Client: How does a binder grip a helix where small alanines sit among long polar and charged side chains? That is the problem posed by this site on large ribosomal subunit protein bL9 from Chlamydiota.

The target sequence is MAIKLLLTSDVDDLGRSGDVVSVKSGYARNFLLPRGVAVFADKNAFRMQAKLQEERAKRATEDLKEAEALAKRLQDVTLTAIVKIDQEGHMYGSVSVLDIVDLLKDQQNVEIEKRFVLLKNPIKTTGIHTVGLKFKEDVEASLILKVTPEEVNGTKPPKGPEVKEKEKTEEE

The starting minibinder, 82 residues long, is GSSRPKYANIFIAYKKDGSARLIALFAYDENGNPLSEEEIKEIKKKIRELLKEPDMKEKIKEYLRKKGIEVLYFSYRVIDDQ

Predicted starting complex, target first:
Amino acid sequence: MAIKLLLTSDVDDLGRSGDVVSVKSGYARNFLLPRGVAVFADKNAFRMQAKLQEERAKRATEDLKEAEALAKRLQDVTLTAIVKIDQEGHMYGSVSVLDIVDLLKDQQNVEIEKRFVLLKNPIKTTGIHTVGLKFKEDVEASLILKVTPEEVNGTKPPKGPEVKEKEKTEEE
Amino acid sequence: GSSRPKYANIFIAYKKDGSARLIALFAYDENGNPLSEEEIKEIKKKIRELLKEPDMKEKIKEYLRKKGIEVLYFSYRVIDDQ
Repeated sequence: MAIKLLLTSDVDDLGRSGDVVSVKSGYARNFLLPRGVAVFADKNAFRMQAKLQEERAKRATEDLKEAEALAKRLQDVTLTAIVKIDQEGHMYGSVSVLDIVDLLKDQQNVEIEKRFVLLKNPIKTTGIHTVGLKFKEDVEASLILKVTPEEVNGTKPPKGPEVKEKEKTEEE
Repeated sequence: GSSRPKYANIFIAYKKDGSARLIALFAYDENGNPLSEEEIKEIKKKIRELLKEPDMKEKIKEYLRKKGIEVLYFSYRVIDDQ
């Protein structure tokens, strides 16, 4: 037998505060109602529901402000990743979402969650890449990632006696 | 069904430049169950279009009324820049 409850707190795997859920009556009576995380979803619950939803909306508004500030701060940002390549120009490894998060922290002093980075596959080529970002509240941004090969010391010619001055003694 | 209409609670924020943004939309069927994700996405898209128009509150209410949805709560708030 299922009954309808209004959640007054977030409950993992069931819903968020302000949601109406249908649950088995035993679960409601023995767990949810005694713990104070839900009430019966009756006529009087509409006012409480709006209150709970307003608090969710207040948090969403704060998230929007933060997301827009982040997007503005990242406007026209370019990140530089220095990578090692082999003799054929292939990268050792790739630039992943986590690498991009680290670069943002190191180069721009911006900390973001990795879930905000829209990267389907790690970047395995050098060059210029555009990386999309999607923050909370559907705020979008993008940044430029410049993947630059590291200079390898063994590719420089040795600085030896490359200028040979030969004096020939003419004699006398 | 208990013959109650579908209903929605709508939360709007205004920026200081006068633009408006949909912060949250909660909508429910006649039985009090949430509308589907597809229905919510469709409604949000239309509301975002209507927010750019004059008399947006009345236009949003009329749009939802045509879908059988009564707006029970319509909240406005200003986004604080600080």

Consultant: It has to cover the nonpolar patches while giving nearby polar groups partners in place of water. Here the binder lays a sheet against the helix, with a loop reaching the target's neighbouring strands. All structures and outcomes we discuss are computed rather than measured. Each round changes the parent, meaning the best binder so far.

Client: Take Ala24→Lys, in the binder's second strand, where alanine grazes target Ala57. Does binding survive intact?

Consultant: No, it is predicted to weaken. The lysine packs against target Ala57 and Ala60 and forms a salt bridge with Glu137, but binder Asp80 loses its backbone hydrogen bond to target Lys65. That distant loss may outweigh the local gains. The parent stays.

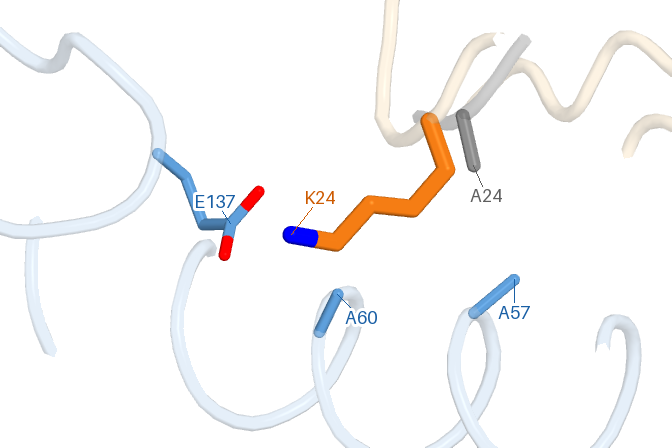
Ala24→Lys beside target Ala57, Ala60 and Glu137, with the old side chain gray, the new one orange and target residues blue. In every panel, a dashed line is a polar contact in that particular model; the text goes by what most predictions agree on, which may be fewer bonds.

Client: In the same strand, Tyr28 lies against target Gln49 and hydrogen-bonds to it and Gln53, while loop residue Asn33 brushes target Lys4. Will Tyr28→Trp with Asn33→Glu engage the target more strongly?

Consultant: No, far less strongly in the prediction, which finds no reliable bound arrangement. Tryptophan is bulkier and lacks the hydroxyl that could serve those glutamines, but either swap could be responsible.

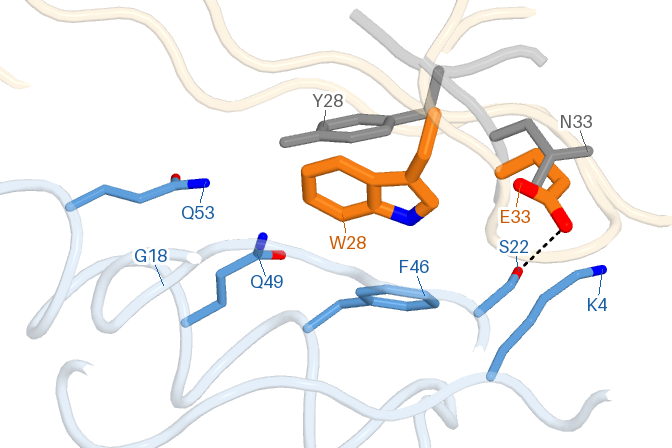
Tyr28→Trp and Asn33→Glu, with target Lys4, Ser22, Gln49 and Gln53.

Client: Tyr7, in the first strand, rests on target Phe46 and hydrogen-bonds to Gln49. Would you expect Tyr7→Arg, with Asn33→Asp near target Lys4, to destabilise the complex?

Consultant: Yes, it is likely destabilised severely, and its geometry is uncertain. Arginine may be a poor replacement for a ring against phenylalanine, though the aspartate could contribute too.

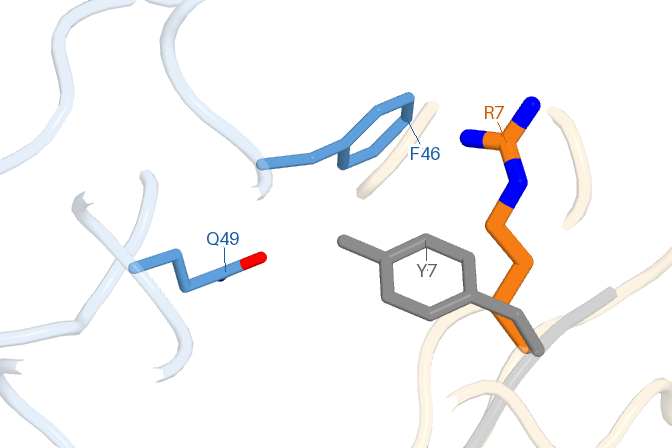
Tyr7→Arg overlaid on the parent's pose, near target Phe46 and Gln49.

Client: Second-strand Arg21 lies on target Leu64 and pairs with Glu68. Fourth-strand Arg77 pairs with target Glu54 and leans on Lys58. Summarise the consequence of Arg21→Lys with Arg77→Asp.

Consultant: Greatly reduced predicted binding, without a trustworthy pose. Lysine keeps the charge at 21, whereas aspartate puts an acid near target Glu54. Repulsion is plausible, though untested on its own.

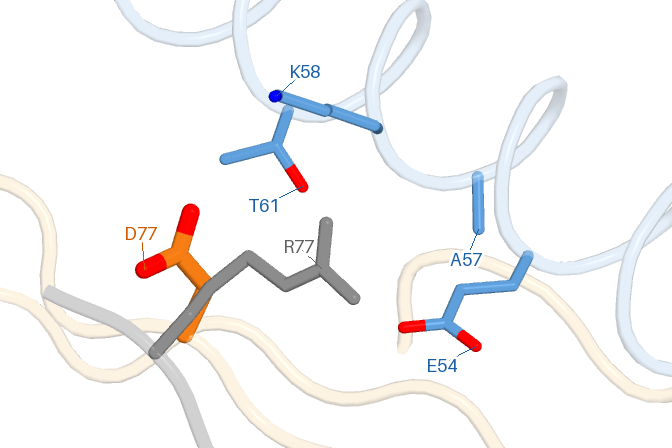
Arg77→Asp among target Glu54, Ala57, Lys58 and Thr61.

Client: Now Arg21→Tyr, at that contact with target Leu64 and Glu68, plus Asp80→Tyr, in the tail that makes a backbone hydrogen bond with target Lys65. Would this bind less well than the parent?

Consultant: Yes, less well, as modelled. Tyr21 still covers Leu64 but forms no salt bridge, and Tyr80 only skims Lys65. The rings apparently add little to replace the polar contacts, and I cannot say which loss matters.

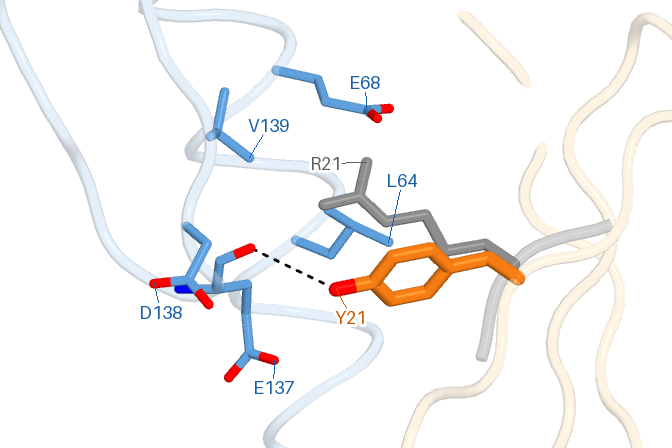
Arg21→Tyr near target Leu64, Glu68 and Glu137.

Client: In the second strand, Ala20 has no consistent target contact and Ile23 sits on target Ala57. Does binding survive Ala20→Val with Ile23→Leu?

Consultant: No, the prediction is that it weakens. Val20 finds no steady partner either, and Leu23 packs on target Thr61 instead. Binder Phe11 picks up target Ala50, but binder Lys15 and Arg21 lose their salt bridges to target Glu68, and Tyr28 stops packing on Gln49. These modest shape changes may shift how the whole sheet sits.

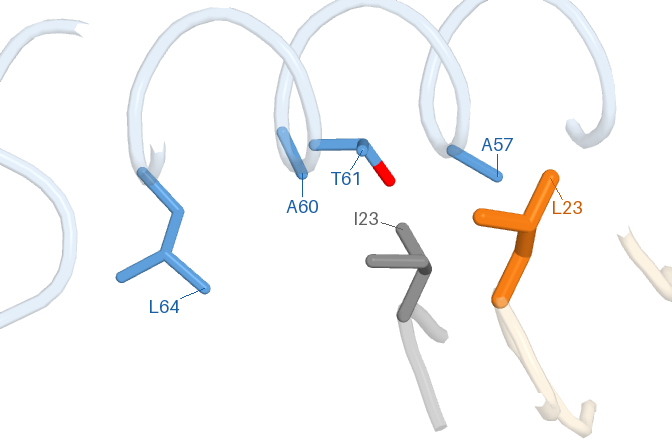
Ile23→Leu beside target Ala57, Ala60, Thr61 and Leu64.

Client: Return to Tyr28, which bonds to target Gln49 and Gln53, and Arg77, which meets target Glu54 and Lys58. Will Tyr28→Phe with Arg77→Tyr strengthen engagement?

Consultant: No, it is expected to be much weaker, with no dependable placement. Both replacements of Tyr28 remove its hydroxyl, which suggests that group matters, but each comes with another swap.

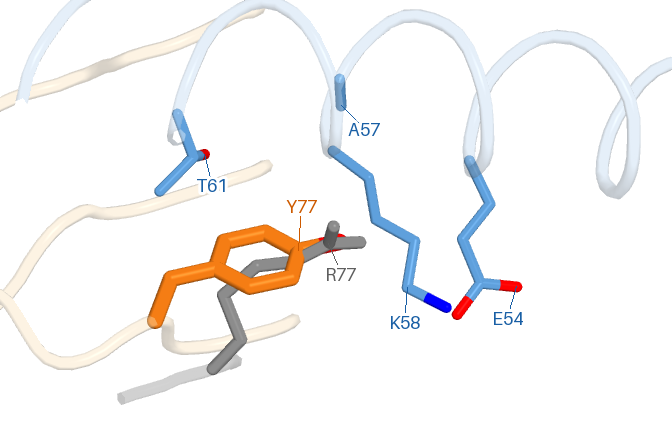
Arg77→Tyr with target Glu54, Ala57, Lys58 and Thr61.

Client: First-strand Phe11 covers target Gln53, Glu54 and Ala57. Fourth-strand Tyr73 touches target Ala50 and hydrogen-bonds to Glu54. Would Phe11→Tyr with Tyr73→Ser destabilise the complex?

Consultant: Yes, probably by a wide margin, and the model cannot settle on a pose. An added hydroxyl may be hard to accommodate where Phe11 fits against the helix, although serine also removes a neighbouring ring.

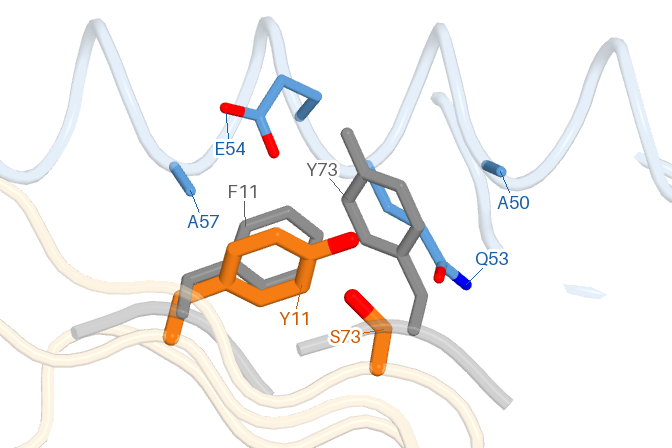
Phe11→Tyr and Tyr73→Ser facing target Ala50, Gln53, Glu54 and Ala57.

Client: First-strand Asn9 hydrogen-bonds to target Gln53, and loop residue Asn31 makes a backbone hydrogen bond with target Lys4. Sum up Asn9→Gln with Asn31→Glu.

Consultant: Sharply reduced binding is predicted, with the docking in doubt. Both side chains lengthen, which might misplace the amide at 9 or reshape the loop, but no reliable contacts confirm either idea.

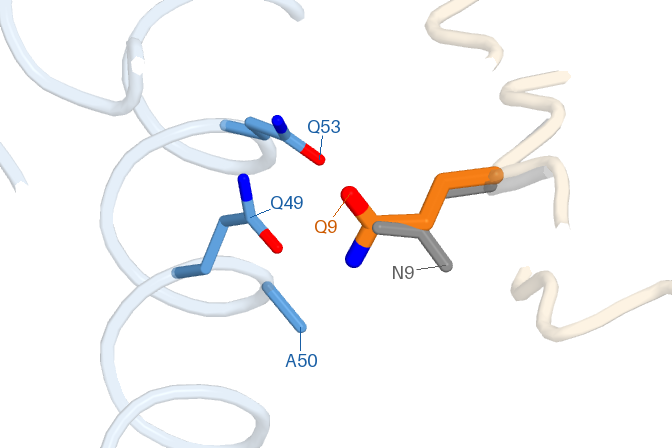
Asn9→Gln superimposed on the parent's pose, with target Gln49, Ala50 and Gln53.

Client: Second-strand Phe26 lies across target Gln53 and Arg56. Would Phe26→Lys, with Asn31→Ser at the backbone link to target Lys4, bind less well than the parent?

Consultant: Yes, far less well by prediction, and no convincing complex emerges. Lysine would bring positive charge close to Arg56. However, this is also another large drop involving Asn31, so the loop remains a suspect.

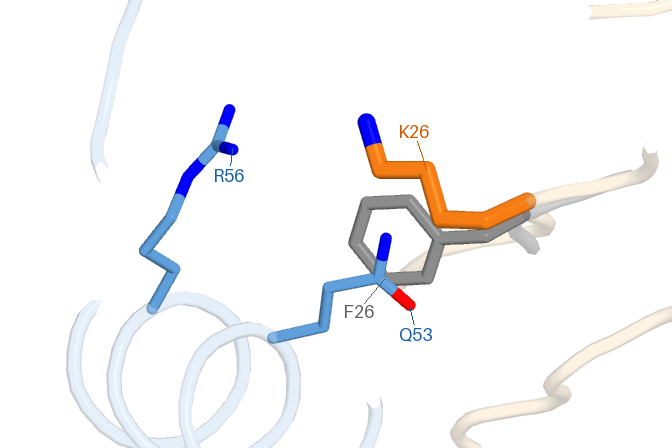
Phe26→Lys next to target Gln53 and Arg56.

Client: Asn33 still only brushes target Lys4, and Arg77 still meets target Glu54 and Lys58. Does binding come through Asn33→Trp with Arg77→Asn intact?

Consultant: Yes, and it is predicted to improve, so this becomes the parent. Trp33 packs against target Lys4 and Ser22, and binder Tyr28 gains contact with target Val20. Asn77 gives up the salt bridge and just grazes target Thr61. The broad indole plausibly helps by covering the target's strands, though the swaps share the credit. Evidently this design can do without Arg77.

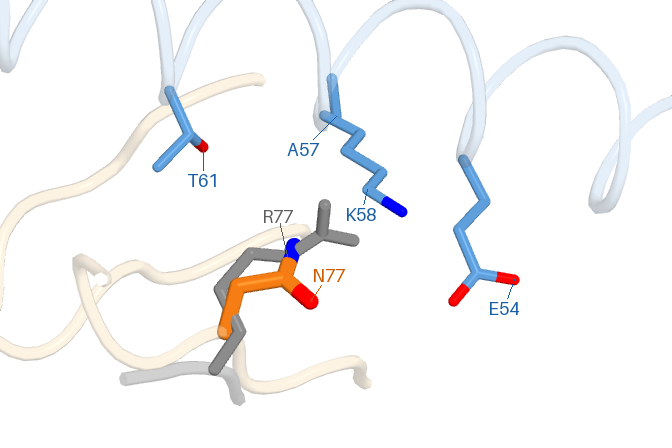
Arg77→Asn near target Glu54, Ala57, Lys58 and Thr61.

Client: Will Asn9→His alone, at the hydrogen bond to target Gln53, let the binder engage more strongly?

Consultant: No, much less strongly according to the model, which offers no credible pose. Histidine can hydrogen-bond too, so the known contacts don't explain this. We keep the parent.

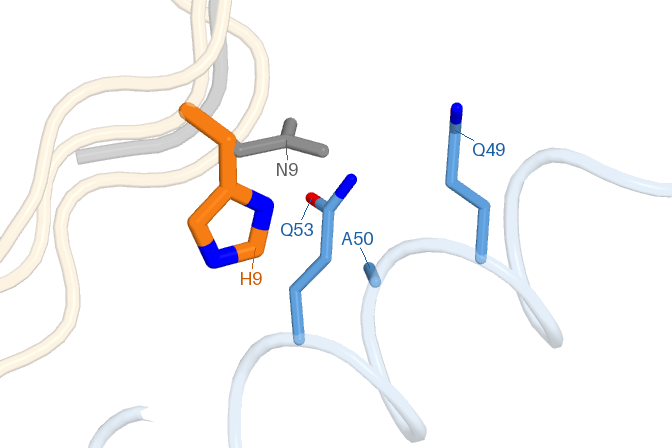
Asn9→His laid onto the parent's pose, beside target Gln49, Ala50 and Gln53.

Client: In this parent, Tyr73 both packs against and hydrogen-bonds to target Glu54. Would you expect Tyr73→Leu to destabilise the complex?

Consultant: No, the complex is likely stabilised, and the swap is carried forward. Leu73 loses the hydrogen bond and only lightly touches target Ala50, so its contacts don't account for the gain. Perhaps a smaller hydrophobic side chain lets its neighbours settle better.

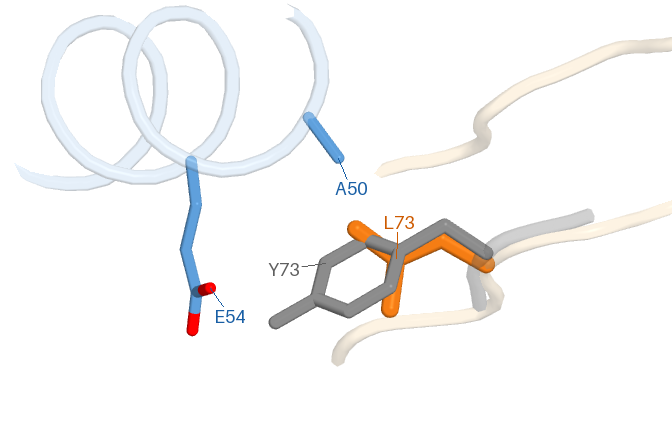
Tyr73→Leu by target Ala50 and Glu54.

Client: Trp33 covers target Lys4 and Ser22, and the binder's terminal Gln82 grazes target Lys72. What is the consequence of Trp33→Glu with Gln82→Asp?

Consultant: Reduced predicted binding, so the parent stands. Glu33 makes a salt bridge with Lys4 and a hydrogen bond to Ser22, while Asp82 holds no lasting contact. Binder Tyr28 and Pro34 both lose their packing on target Val20. I infer that exposed polar bonds, competing with water, are worth less here than nonpolar cover, though the tail changes too.

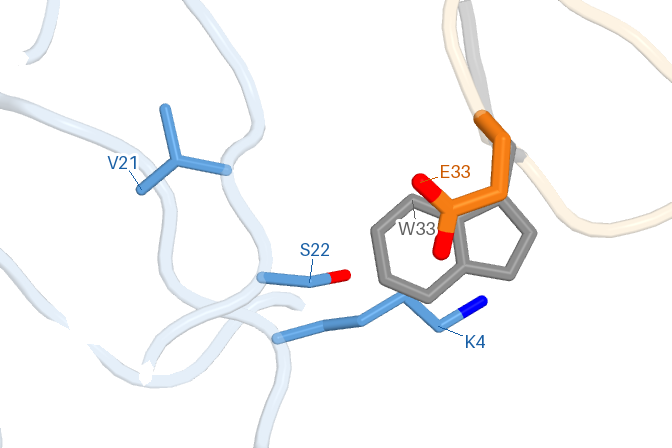
Trp33→Glu with target Lys4, Val21 and Ser22.

Client: Besides meeting target Leu64 and Glu68, Arg21 now hydrogen-bonds to the backbone of target Glu137. Would Arg21→His bind less well than the parent?

Consultant: No, about as well, as computed. His21 keeps only the Leu64 packing, while binder Lys15 gains packing on Glu68. Arginine's polar bonds therefore look dispensable here, which cautions against blaming the earlier Arg21→Tyr result on the salt bridge alone. Without a gain, Arg21 stays.

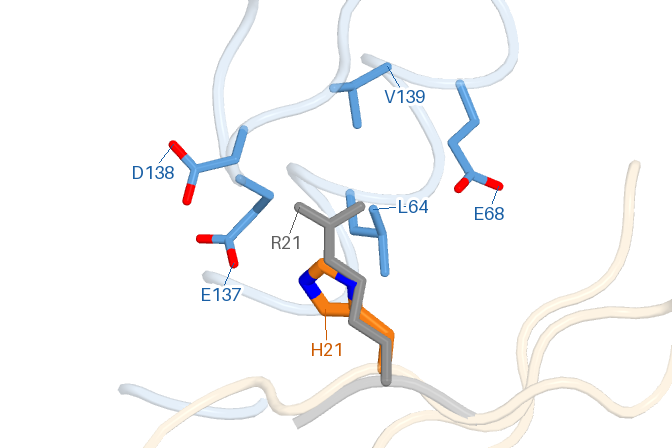
Arg21→His among target Leu64, Glu68, Glu137 and Asp138.

Client: Asn9 bonds to target Gln53, and Lys15, further along that strand, has a salt bridge with target Glu68. Does binding survive Asn9→His with Lys15→Tyr?

Consultant: Yes, and the prediction improves, making this the parent. His9 keeps the Gln53 hydrogen bond and adds packing on target Ala50. Tyr15 both lies against Glu68 and hydrogen-bonds to it. Each ring seems to combine surface cover with a polar partner. Since histidine fared so badly earlier, its effect apparently depends on Tyr15, Leu73 or both, unless that uncertain model was misleading.

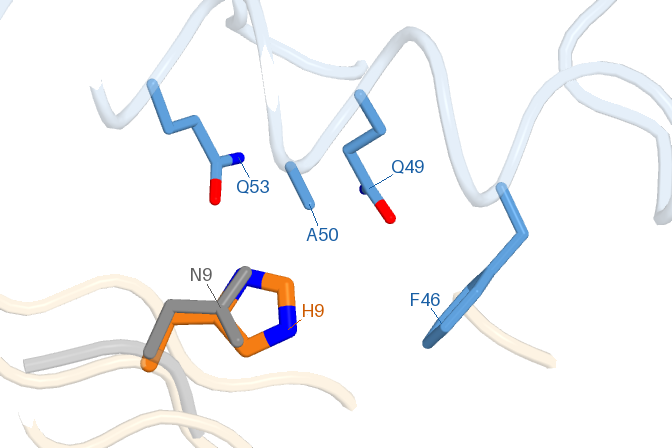
Asn9→His with target Phe46, Gln49, Ala50 and Gln53.

Client: Phe26 still spans target Gln53 and Arg56. Will Phe26→Asn give stronger engagement?

Consultant: No, it is expected to be about as strong. Asn26 leaves Arg56 but packs on Gln53 and hydrogen-bonds to it, which may compensate. A ring seems optional here, though the parent keeps Phe26.

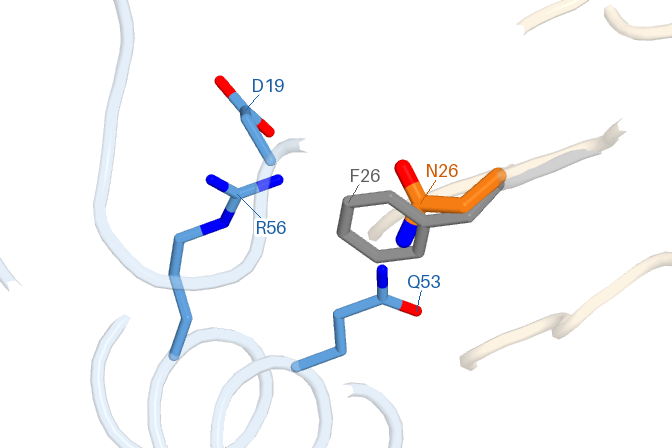
Phe26→Asn near target Asp19, Gln53 and Arg56.

Client: His9 contacts target Ala50 and Gln53, and Phe11 covers target Gln53, Glu54 and Ala57. Would His9→Tyr with Phe11→Gly destabilise the complex?

Consultant: Yes, it is likely destabilised greatly, with no pose to rely on. Glycine removes a central ring and tends to loosen a strand, while tyrosine may crowd position 9. Their effects cannot be separated, and the parent stays.

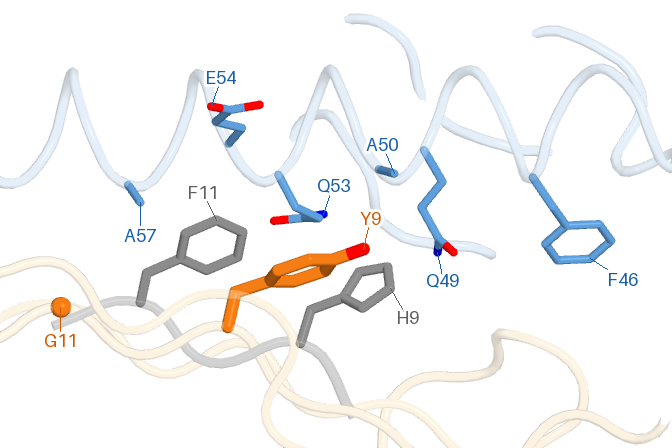
His9→Tyr and Phe11→Gly facing target Ala50, Gln53, Glu54 and Ala57.

Client: Which design is best overall?

Consultant: The one carrying Asn9→His, Lys15→Tyr, Asn33→Trp, Tyr73→Leu and Arg77→Asn. Its predicted binding is far better than the starting design's, and its interface is modelled with confidence.

Its sequence is GSSRPKYAHIFIAYYKDGSARLIALFAYDENGWPLSEEEIKEIKKKIRELLKEPDMKEKIKEYLRKKGIEVLLFSYNVIDDQ

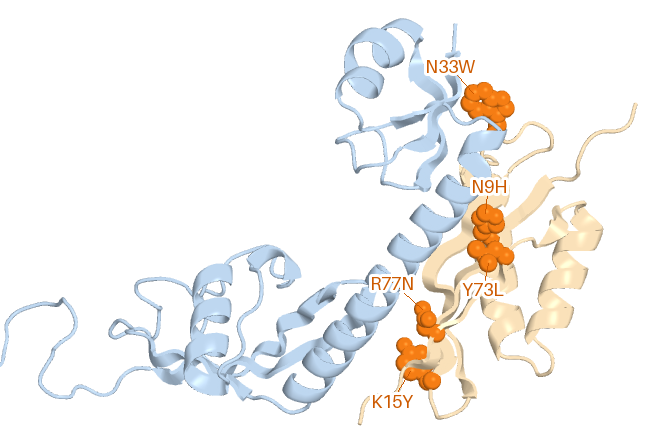
The whole final complex, with the target pale blue, the binder pale orange and side chains that differ from the start as orange spheres.

Client: So what does this target want from a binder?

Consultant: The predictions favor rings and hydrophobic side chains along the helix, with neutral hydrogen-bonding groups for its glutamines. Binder Tyr7 covers target Phe46 and bonds to Gln49, His9 bonds to Gln53 in this background, and Tyr28 reaches both glutamines. Phe11 and Ile23 cover target Ala57. Further along, Tyr15 partners target Glu68, while Arg21 and Ile79 cover Leu64. Leucine is favored over tyrosine at 73, and finally packs on target Glu54. On the target's strands, the models favor a broad side chain at 33 over Lys4 and Ser22, with binder Tyr28 and Pro34 on Val20.

There is room for histidine at 21 and asparagine at 26. The predictions disfavor lysine at 24 and, on evidence from paired swaps only, replacing Tyr7, Phe11, Tyr28 or Asn31, or putting an acid at 77 or lysine at 26 near like charges. Above all, they argue against trading packing for a salt bridge simply because an opposite charge is within reach.